Student: The target is a type II toxin-antitoxin system RelE family toxin from Deinococcus, and its site mixes greasy side chains, charged ones and polar backbone. How can a minibinder cover the hydrocarbon without stranding the polar groups away from water?

The target sequence: MTGPQATGPYQVNLTPKAVEMLEAVTDRREREALLERIEALAADPELQGKALLGELRGHRSVRAVGQRYRIVYRVIRDEVVVLVIGVGRRREGNRRDVYAQIERLDADEREK

The starting binder, 72 residues long: EEEEEEEEGTISVRAKFVLQMLKRMVEEGADLKEVLKEMIKNIKDLSPKDKYIVLMKFFKFLEKVKAKKKAQ

Co-folded model of the target and the binder:
């Protein structure tokens, strides 16, 4: 055995937009907590959070940093990859809301 | 770790974030001094393995950017 047994085989990747949104989190402690929460998606990502509906169908979301933040991701089973497409605060009814921001992304921004 | 160079996909999410952030800065035209400042600041918290991989991949990326500018 070459190392500890992994709890999940998924690789977790970030789109360029998700990286941008993480950079916008200026509080270092909050950003570190978000990165740790994202890392945890490697294990059984379809058993975490909730499936999204509507324009974000096919994506999932988990809460982070005292439930103020959402991490929006997609599970790509055939590649064994979790792709994080956005990270941000929940601001219901506000255009800066994380879901509103992600809904405005085009297909390329969600896949890269 | 069995194959360090071929396990680029196994680096931490934090390491992936740092690498992608640095690449984005270069693609957006940030000056070299600012890029180096952010690199030094952000690699400190990475494990030695992740630090090496990030630096290796970033320098490889810079070589590709330089090659494209020469070809143009």
């Amino acid at each position: 055995m070459t190392g500890p047994q992994a709890t999940g085989p998924y690789q977790v990747n970030l789109t360029p937009k998700a990286v941008e949104m993480l950079e916008a989190v200026t509080d270092r402690r909050e950003r570190e907590a978000l990165l740790e929460r994202i890392e945890a998606l490697a294990a059984d990502p379809e058993l975490q959070g909730k499936a999204l509906l509507g324009e974000l169908r096919g994506h999932r979301s988990v809460r982070a940093v005292g439930q103020r933040y959402r991490i929006v991701y997609r599970v790509i089973r055939d590649e064994v990859v979790v792709l994080v497409i956005g990270v941000g605060r929940r601001r219901e009814g506000n255009r800066r809301d994380v879901y509103a921001q992600i809904e405005r992304l085009d297909a390329d921004e969600r896949e890269k | 770790e069995e194959e360090e160079e071929e396990e680029e996909g196994t680096i931490s999410v934090r390491a992936k974030f740092v690498l992608q952030m640095l690449k984005r800065m270069v693609e957006e035209g940030a000056d070299l001094k600012e890029v180096l400042k952010e690199m030094i600041k952000n690699i400190k918290d990475l494990s030695p393995k992740d630090k090496y991989i990030v630096l290796m991949k970033f320098f490889k990326f810079l070589e590709k950017v330089k090659a494209k500018k020469k070809a143009q």

Tutor: We can follow mutations in the binder, comparing each variant with the incumbent, the best design so far. Every structure and binding outcome here comes from prediction, and nothing is measured.

Student: Take E2Q/F17L. Binder Glu2 has no steady partner, while Phe17, in helix 2, nestles among target Leu14, Val19, Leu22, Glu23, Arg31 and Leu35. What happens?

Tutor: It is predicted to bind far worse, and no reliable complex emerges. Shrinking the ring is the likely cause, though this pair cannot separate the mutations.

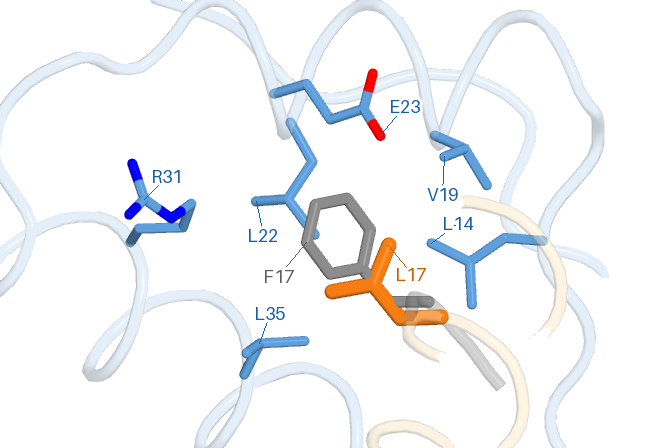
F17L with target Leu14, Val19, Leu22 and Leu35, showing the old side chain in gray, the new in orange and the target in blue. These views use one predicted model apiece and draw its polar contacts as dashes; only those that persist from model to model count as bonds in the text.

Student: What about E2I/F17K/Q20N/D45N? Besides those positions, it changes binder Gln20, which hydrogen-bonds to the target's Leu14 backbone, and Asp45, which pairs with target Arg28.

Tutor: This variant is far inferior by the score, with no trustworthy placement. Burying lysine's charge among leucines is probably costly, but the other mutations may contribute.

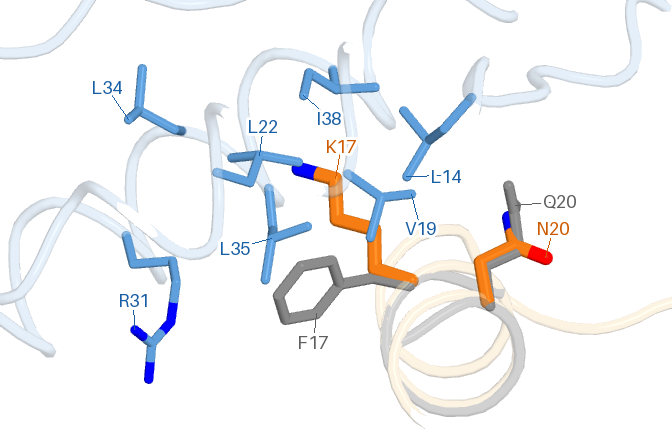
F17K and Q20N laid onto the earlier pose, near target Leu14, Val19 and Leu35.

Student: And R14A/K16R/F17H? Alongside Phe17, binder Arg14 forms a salt bridge with target Glu32, and Lys16 hydrogen-bonds to the target's Val12 backbone and Asn13.

Tutor: Predicted binding weakens sharply, and the binder's position becomes uncertain. Losing a salt bridge and making the ring smaller and more polar could both hurt.

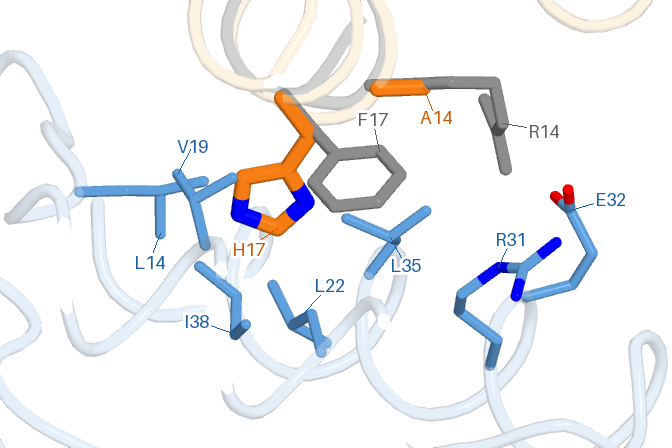
F17H and R14A laid onto the earlier pose, near target Leu22, Glu32 and Leu35.

Student: R14K alone changes the arginine that pairs with target Glu32. How does it fare?

Tutor: It is predicted to bind better and becomes the incumbent. Lys14 keeps the salt bridge and also rests against target Leu35, so its slimmer chain seems to suit a spot where charge borders hydrocarbon.

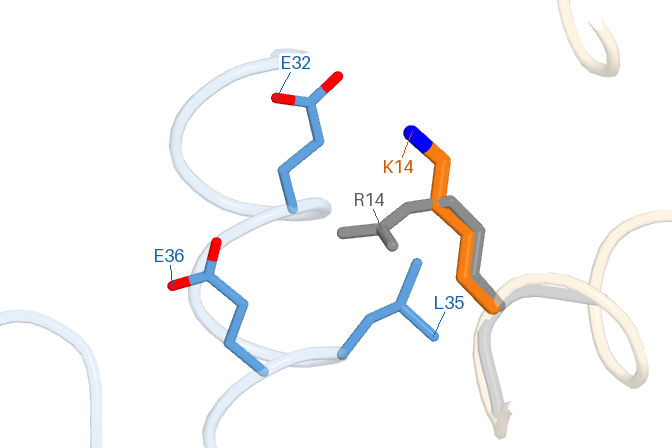
R14K beside target Glu32, Leu35 and Glu36.

Student: Further along helix 2, binder Arg24 forms salt bridges with target Glu20 and Glu23. What does R24Q do?

Tutor: It is predicted to weaken binding greatly. Gln24 only grazes target Pro16, Val19 and Glu20, and binder Phe17 loses touch with target Leu14. The likely problem is removing the acidic patch's positive partner without supplying another.

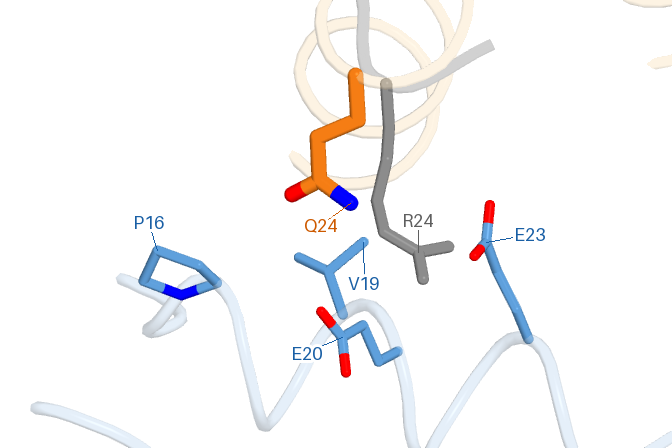
R24Q near target Pro16, Val19, Glu20 and Glu23.

Student: In S12T/M25K, the binder's loop residue Ser12 brushes target Glu39, and Met25 has no lasting contact. What is the result?

Tutor: The pair is superior by the score and carries forward. Thr12 still just brushes Glu39, whereas Lys25 gains a salt bridge to target Glu23. That bridge is the plausible explanation, although neither mutation appears alone.

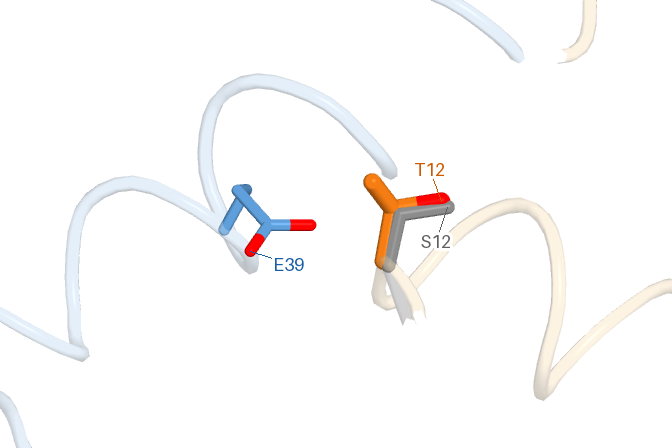
S12T beside target Glu39.

Student: Consider V13F/M21A. Binder Val13 sits against target Val12, Leu14, Ile38 and Glu39, with a backbone hydrogen bond to Glu39. Binder Met21 leans on target Glu23.

Tutor: Binding is predicted to be far worse, with no dependable docking. Phenylalanine may be too bulky for valine's niche, and alanine may give up useful packing.

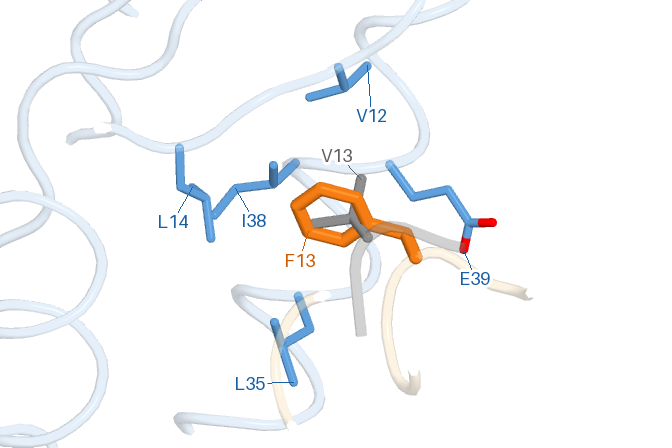
V13F among target Val12, Leu14, Ile38 and Glu39.

Student: Does A30E matter? Binder Ala30 lies in a loop, with no steady hold on the target.

Tutor: Predicted binding is about the same, and the incumbent stays. Glu30 finds no partner either, presumably being too distant. Binder Asp45 no longer sits close to target Glu32, without evident benefit.

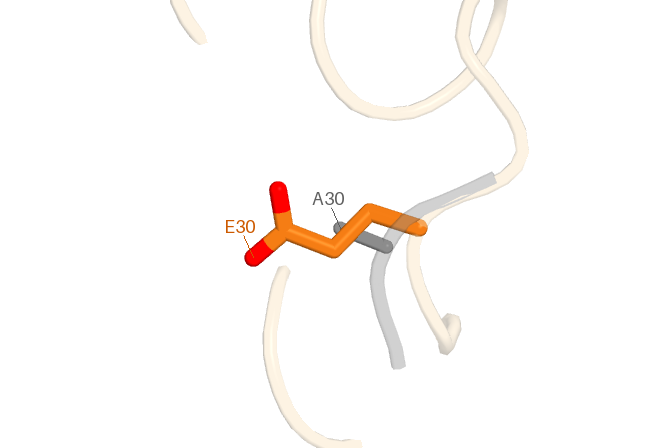
A30E, with no target residue close enough to draw.

Student: K16V replaces the lysine that hydrogen-bonds to the target's strand at Val12 and Asn13. What follows?

Tutor: It is predicted to bind worse. The binder adopts a different pose, with Val16 against target Leu35. Valine's side chain cannot make hydrogen bonds, which suggests that lysine's help to orient the helix.

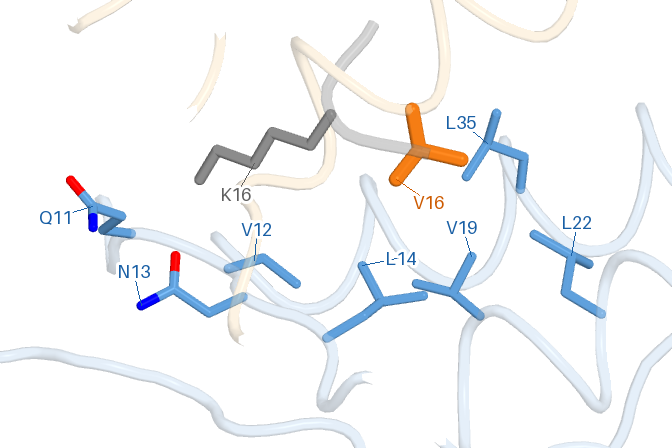
K16V with target Val12, Asn13 and Leu35.

Student: How about V13S/K14F/K41P? Binder Val13 fills its niche, Lys14 meets target Glu32 and Leu35, and Lys41, in helix 3, skims target Arg28.

Tutor: By the score it is far inferior, and no convincing complex forms. Serine offers less hydrocarbon, phenylalanine cannot form a salt bridge, and proline can break a helix; any could be responsible.

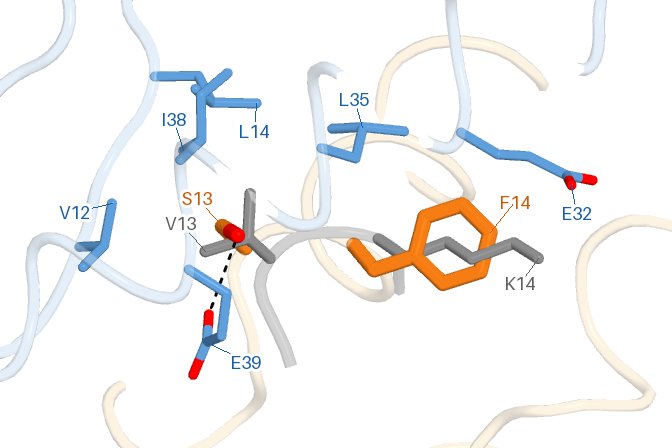
V13S and K14F near target Leu14, Glu32, Leu35 and Ile38.

Student: V13Y/K14M/K25Q also changes binder Val13 and Lys14, plus the lysine paired with target Glu23. Where does it land?

Tutor: It is predicted to weaken binding severely, leaving the contacts unreadable. Tyrosine may crowd the niche, while the other mutations remove positive charges facing target glutamates.

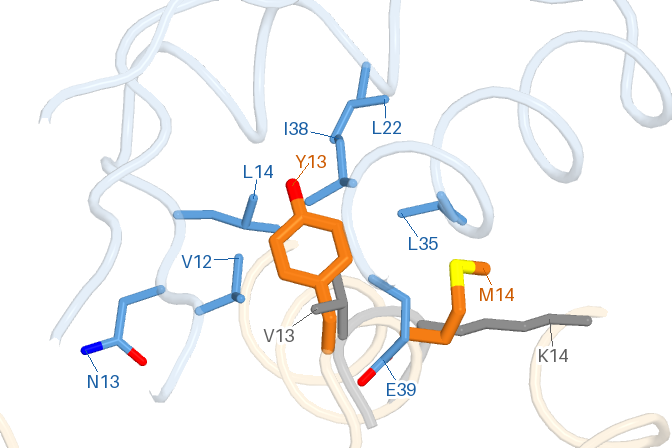
V13Y and K14M laid onto the earlier pose, near target Val12, Leu14, Leu35 and Ile38.

Student: Now G9A/Q20E/R24Y/D45H. Binder Gly9 makes a backbone hydrogen bond with target Gln11, Gln20 bonds to the target's Leu14 backbone, Arg24 pairs with target Glu20, and Asp45 lies near target Glu32.

Tutor: This one is predicted to bind far worse. Ala9 hardly reaches Gln11, binder Glu20 touches target Val19 without the backbone bond, and Tyr24 and His45 have no stable contacts. Charged glutamate cannot donate a hydrogen bond as glutamine does, and the polar losses probably add up.

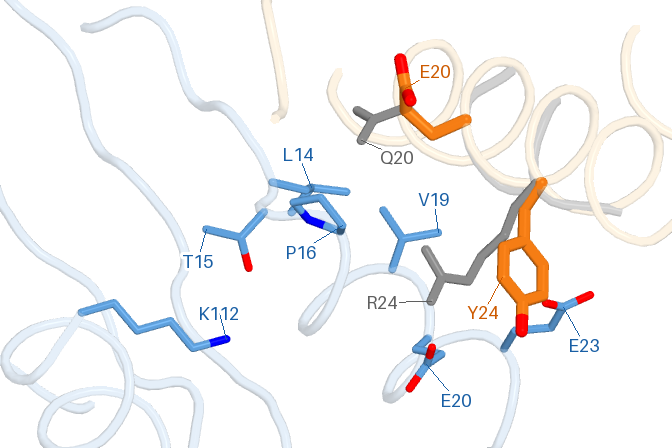
Q20E and R24Y near target Leu14, Val19 and Glu20.

Student: What of L55R? Binder Leu55, in helix 4, has no regular contact with the target.

Tutor: It is roughly level by the score, so the incumbent stands. Arg55 likewise engages nothing, and seems too remote to matter.

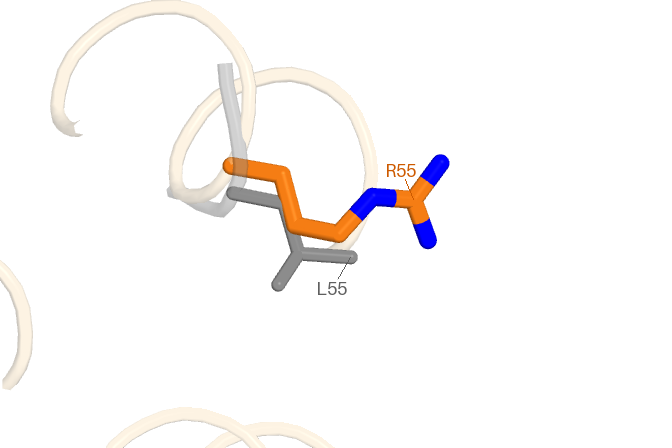
L55R, with no target residue within drawing range.

Student: Suppose we have E4M/R24Q/E28R/L55R. Of these binder positions, only Arg24 steadily engages the target, at Glu20.

Tutor: The combination is predicted to strengthen binding, and all four mutations are kept. Gln24 hydrogen-bonds to the target's Pro16 backbone and touches its Val19, while binder Arg28 bridges to target Glu20 and Glu23. Met4 and Arg55 have no steady partners. R24Q alone is harmful in the earlier setting, so Arg28, perhaps with Lys25, may take over the charge pairing and free position 24 for another job.

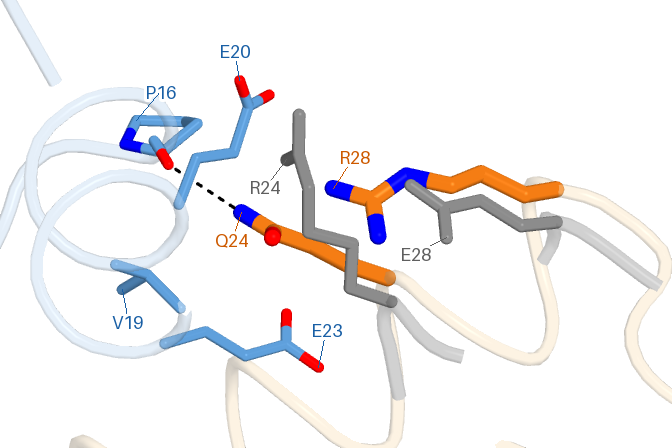
R24Q and E28R with target Pro16, Val19, Glu20 and Glu23.

Student: And T10S/F17Y/Q24E/F58L? Binder Thr10 grazes target Gln11, Phe17 occupies the hydrophobic patch, Gln24 bonds to target Pro16, and Phe58 has no steady target contact.

Tutor: Predicted binding is far worse. Tyr17 stays in the patch but loses target Glu23, and binder Glu24 puts a like charge near that same residue. Ser10 and Leu58 engage nothing consistently. Repulsion, the lost backbone bond and the added hydroxyl are all suspects.

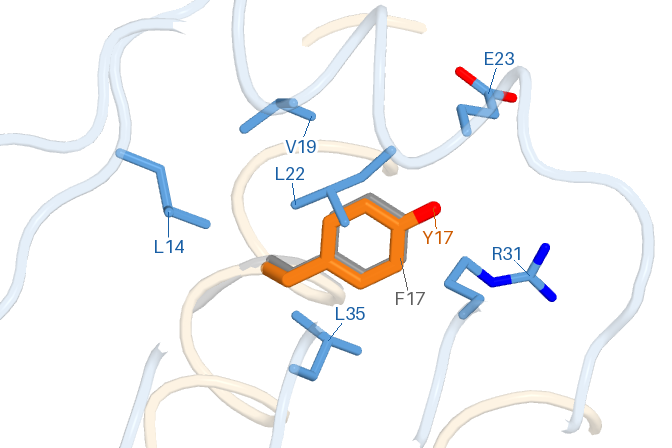
F17Y among target Val19, Leu22, Glu23, Arg31 and Leu35.

Student: Q20L/M21L/Q24M replaces the glutamines bonded to the target's backbone and the methionine against target Glu23. What is the verdict?

Tutor: It is inferior by the score. All three new side chains touch target Val19, but the backbone hydrogen bonds vanish and binder Phe17 loses target Glu23. Extra greasy contact apparently does not repay those losses.

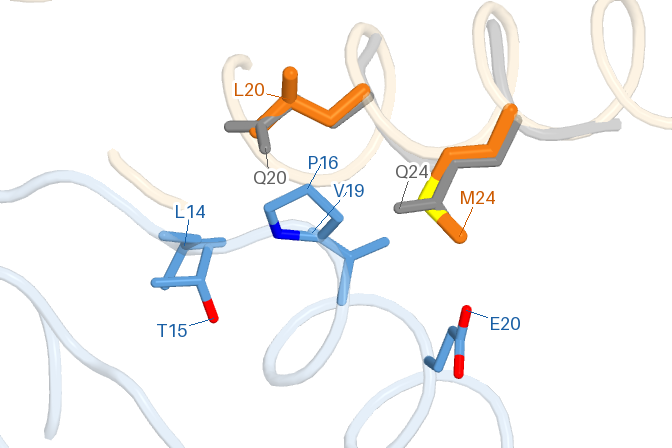
Q24M and Q20L near target Leu14, Pro16, Val19 and Glu20.

Student: E8F/G9Q/I11L alters helix 1 and the following loop, at positions currently without steady target contacts. Any effect?

Tutor: It is predicted to bind better and takes over as incumbent. Gln9 lies against target Gln11 and hydrogen-bonds to target Asn13, which Phe8 just skims; Leu11 has no steady partner. Gln9 may extend the grip along the strand, but its share is not isolated.

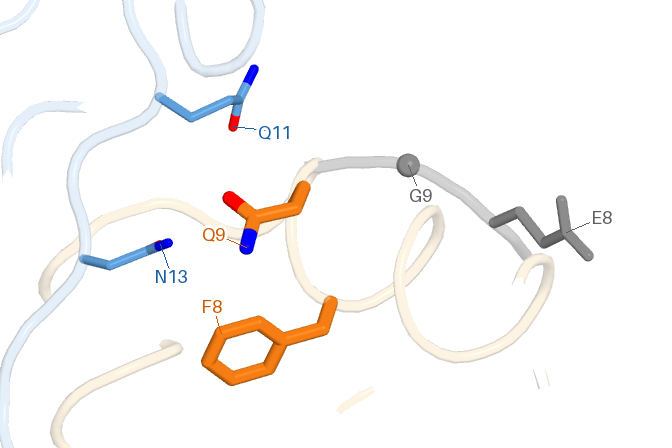
G9Q and E8F beside target Gln11 and Asn13, with the old binder laid onto the new pose.

Student: What about F17L by itself? Binder Phe17 contacts target Leu14, Val19, Leu22, Glu23, Arg31 and Leu35.

Tutor: It is predicted to weaken binding greatly. Leu17 keeps the hydrophobic partners but no longer reaches Glu23 or Arg31. Being greasy seems insufficient here: the ring's size and flat shape probably matter too.

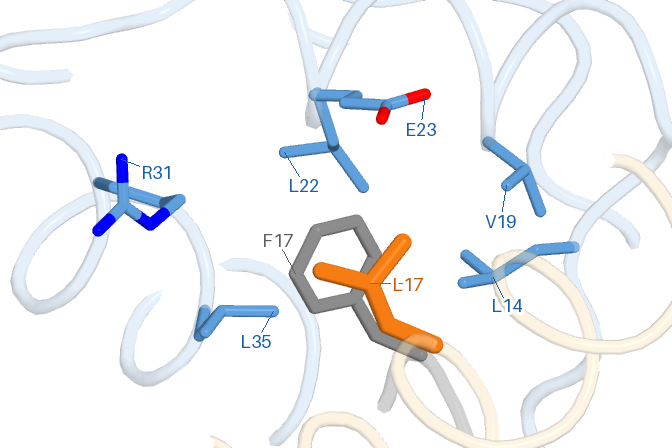
F17L among target Leu14, Val19, Leu22, Glu23, Arg31 and Leu35.

Student: Which design is best overall?

Tutor: The one carrying E4M/E8F/G9Q/I11L/S12T/R14K/R24Q/M25K/E28R/L55R. It is predicted to bind far better than the start, with a confidently modelled interface.

Its sequence: EEEMEEEFQTLTVKAKFVLQMLKQKVERGADLKEVLKEMIKNIKDLSPKDKYIVRMKFFKFLEKVKAKKKAQ

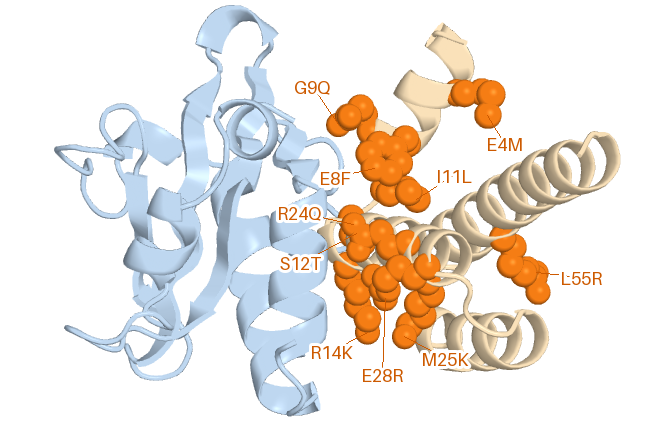
The final complex, with the target pale blue, the binder pale orange and side chains that differ from the start as orange spheres.

Student: So what does this target want from a binder?

Tutor: The predictions favor a helix with a closely fitted hydrophobic center: binder Phe17 across the patch around target Leu22 and Leu35, and compact Val13 beside target Ile38. The case for Val13 is less direct, since it changes only in combinations.

Around that center, they favor side chains that donate hydrogen bonds: binder Lys16, Gln20 and Gln24 to the target's backbone at Val12, Leu14 and Pro16, with Gln9 also reaching target Asn13. They also favor positive charges facing the glutamates, with binder Lys14 at target Glu32, and binder Lys25 and Arg28 at target Glu23. Gln24 appears in an improved design only with those last two charges nearby.

The predictions argue against shrinking binder Phe17 or making position 16 greasy. With less certainty, they also disfavor polar replacements at 17, bulky or polar ones at 13, acidic or hydrophobic ones at 20 and 24, and leaving the target's acidic patch without a positive partner.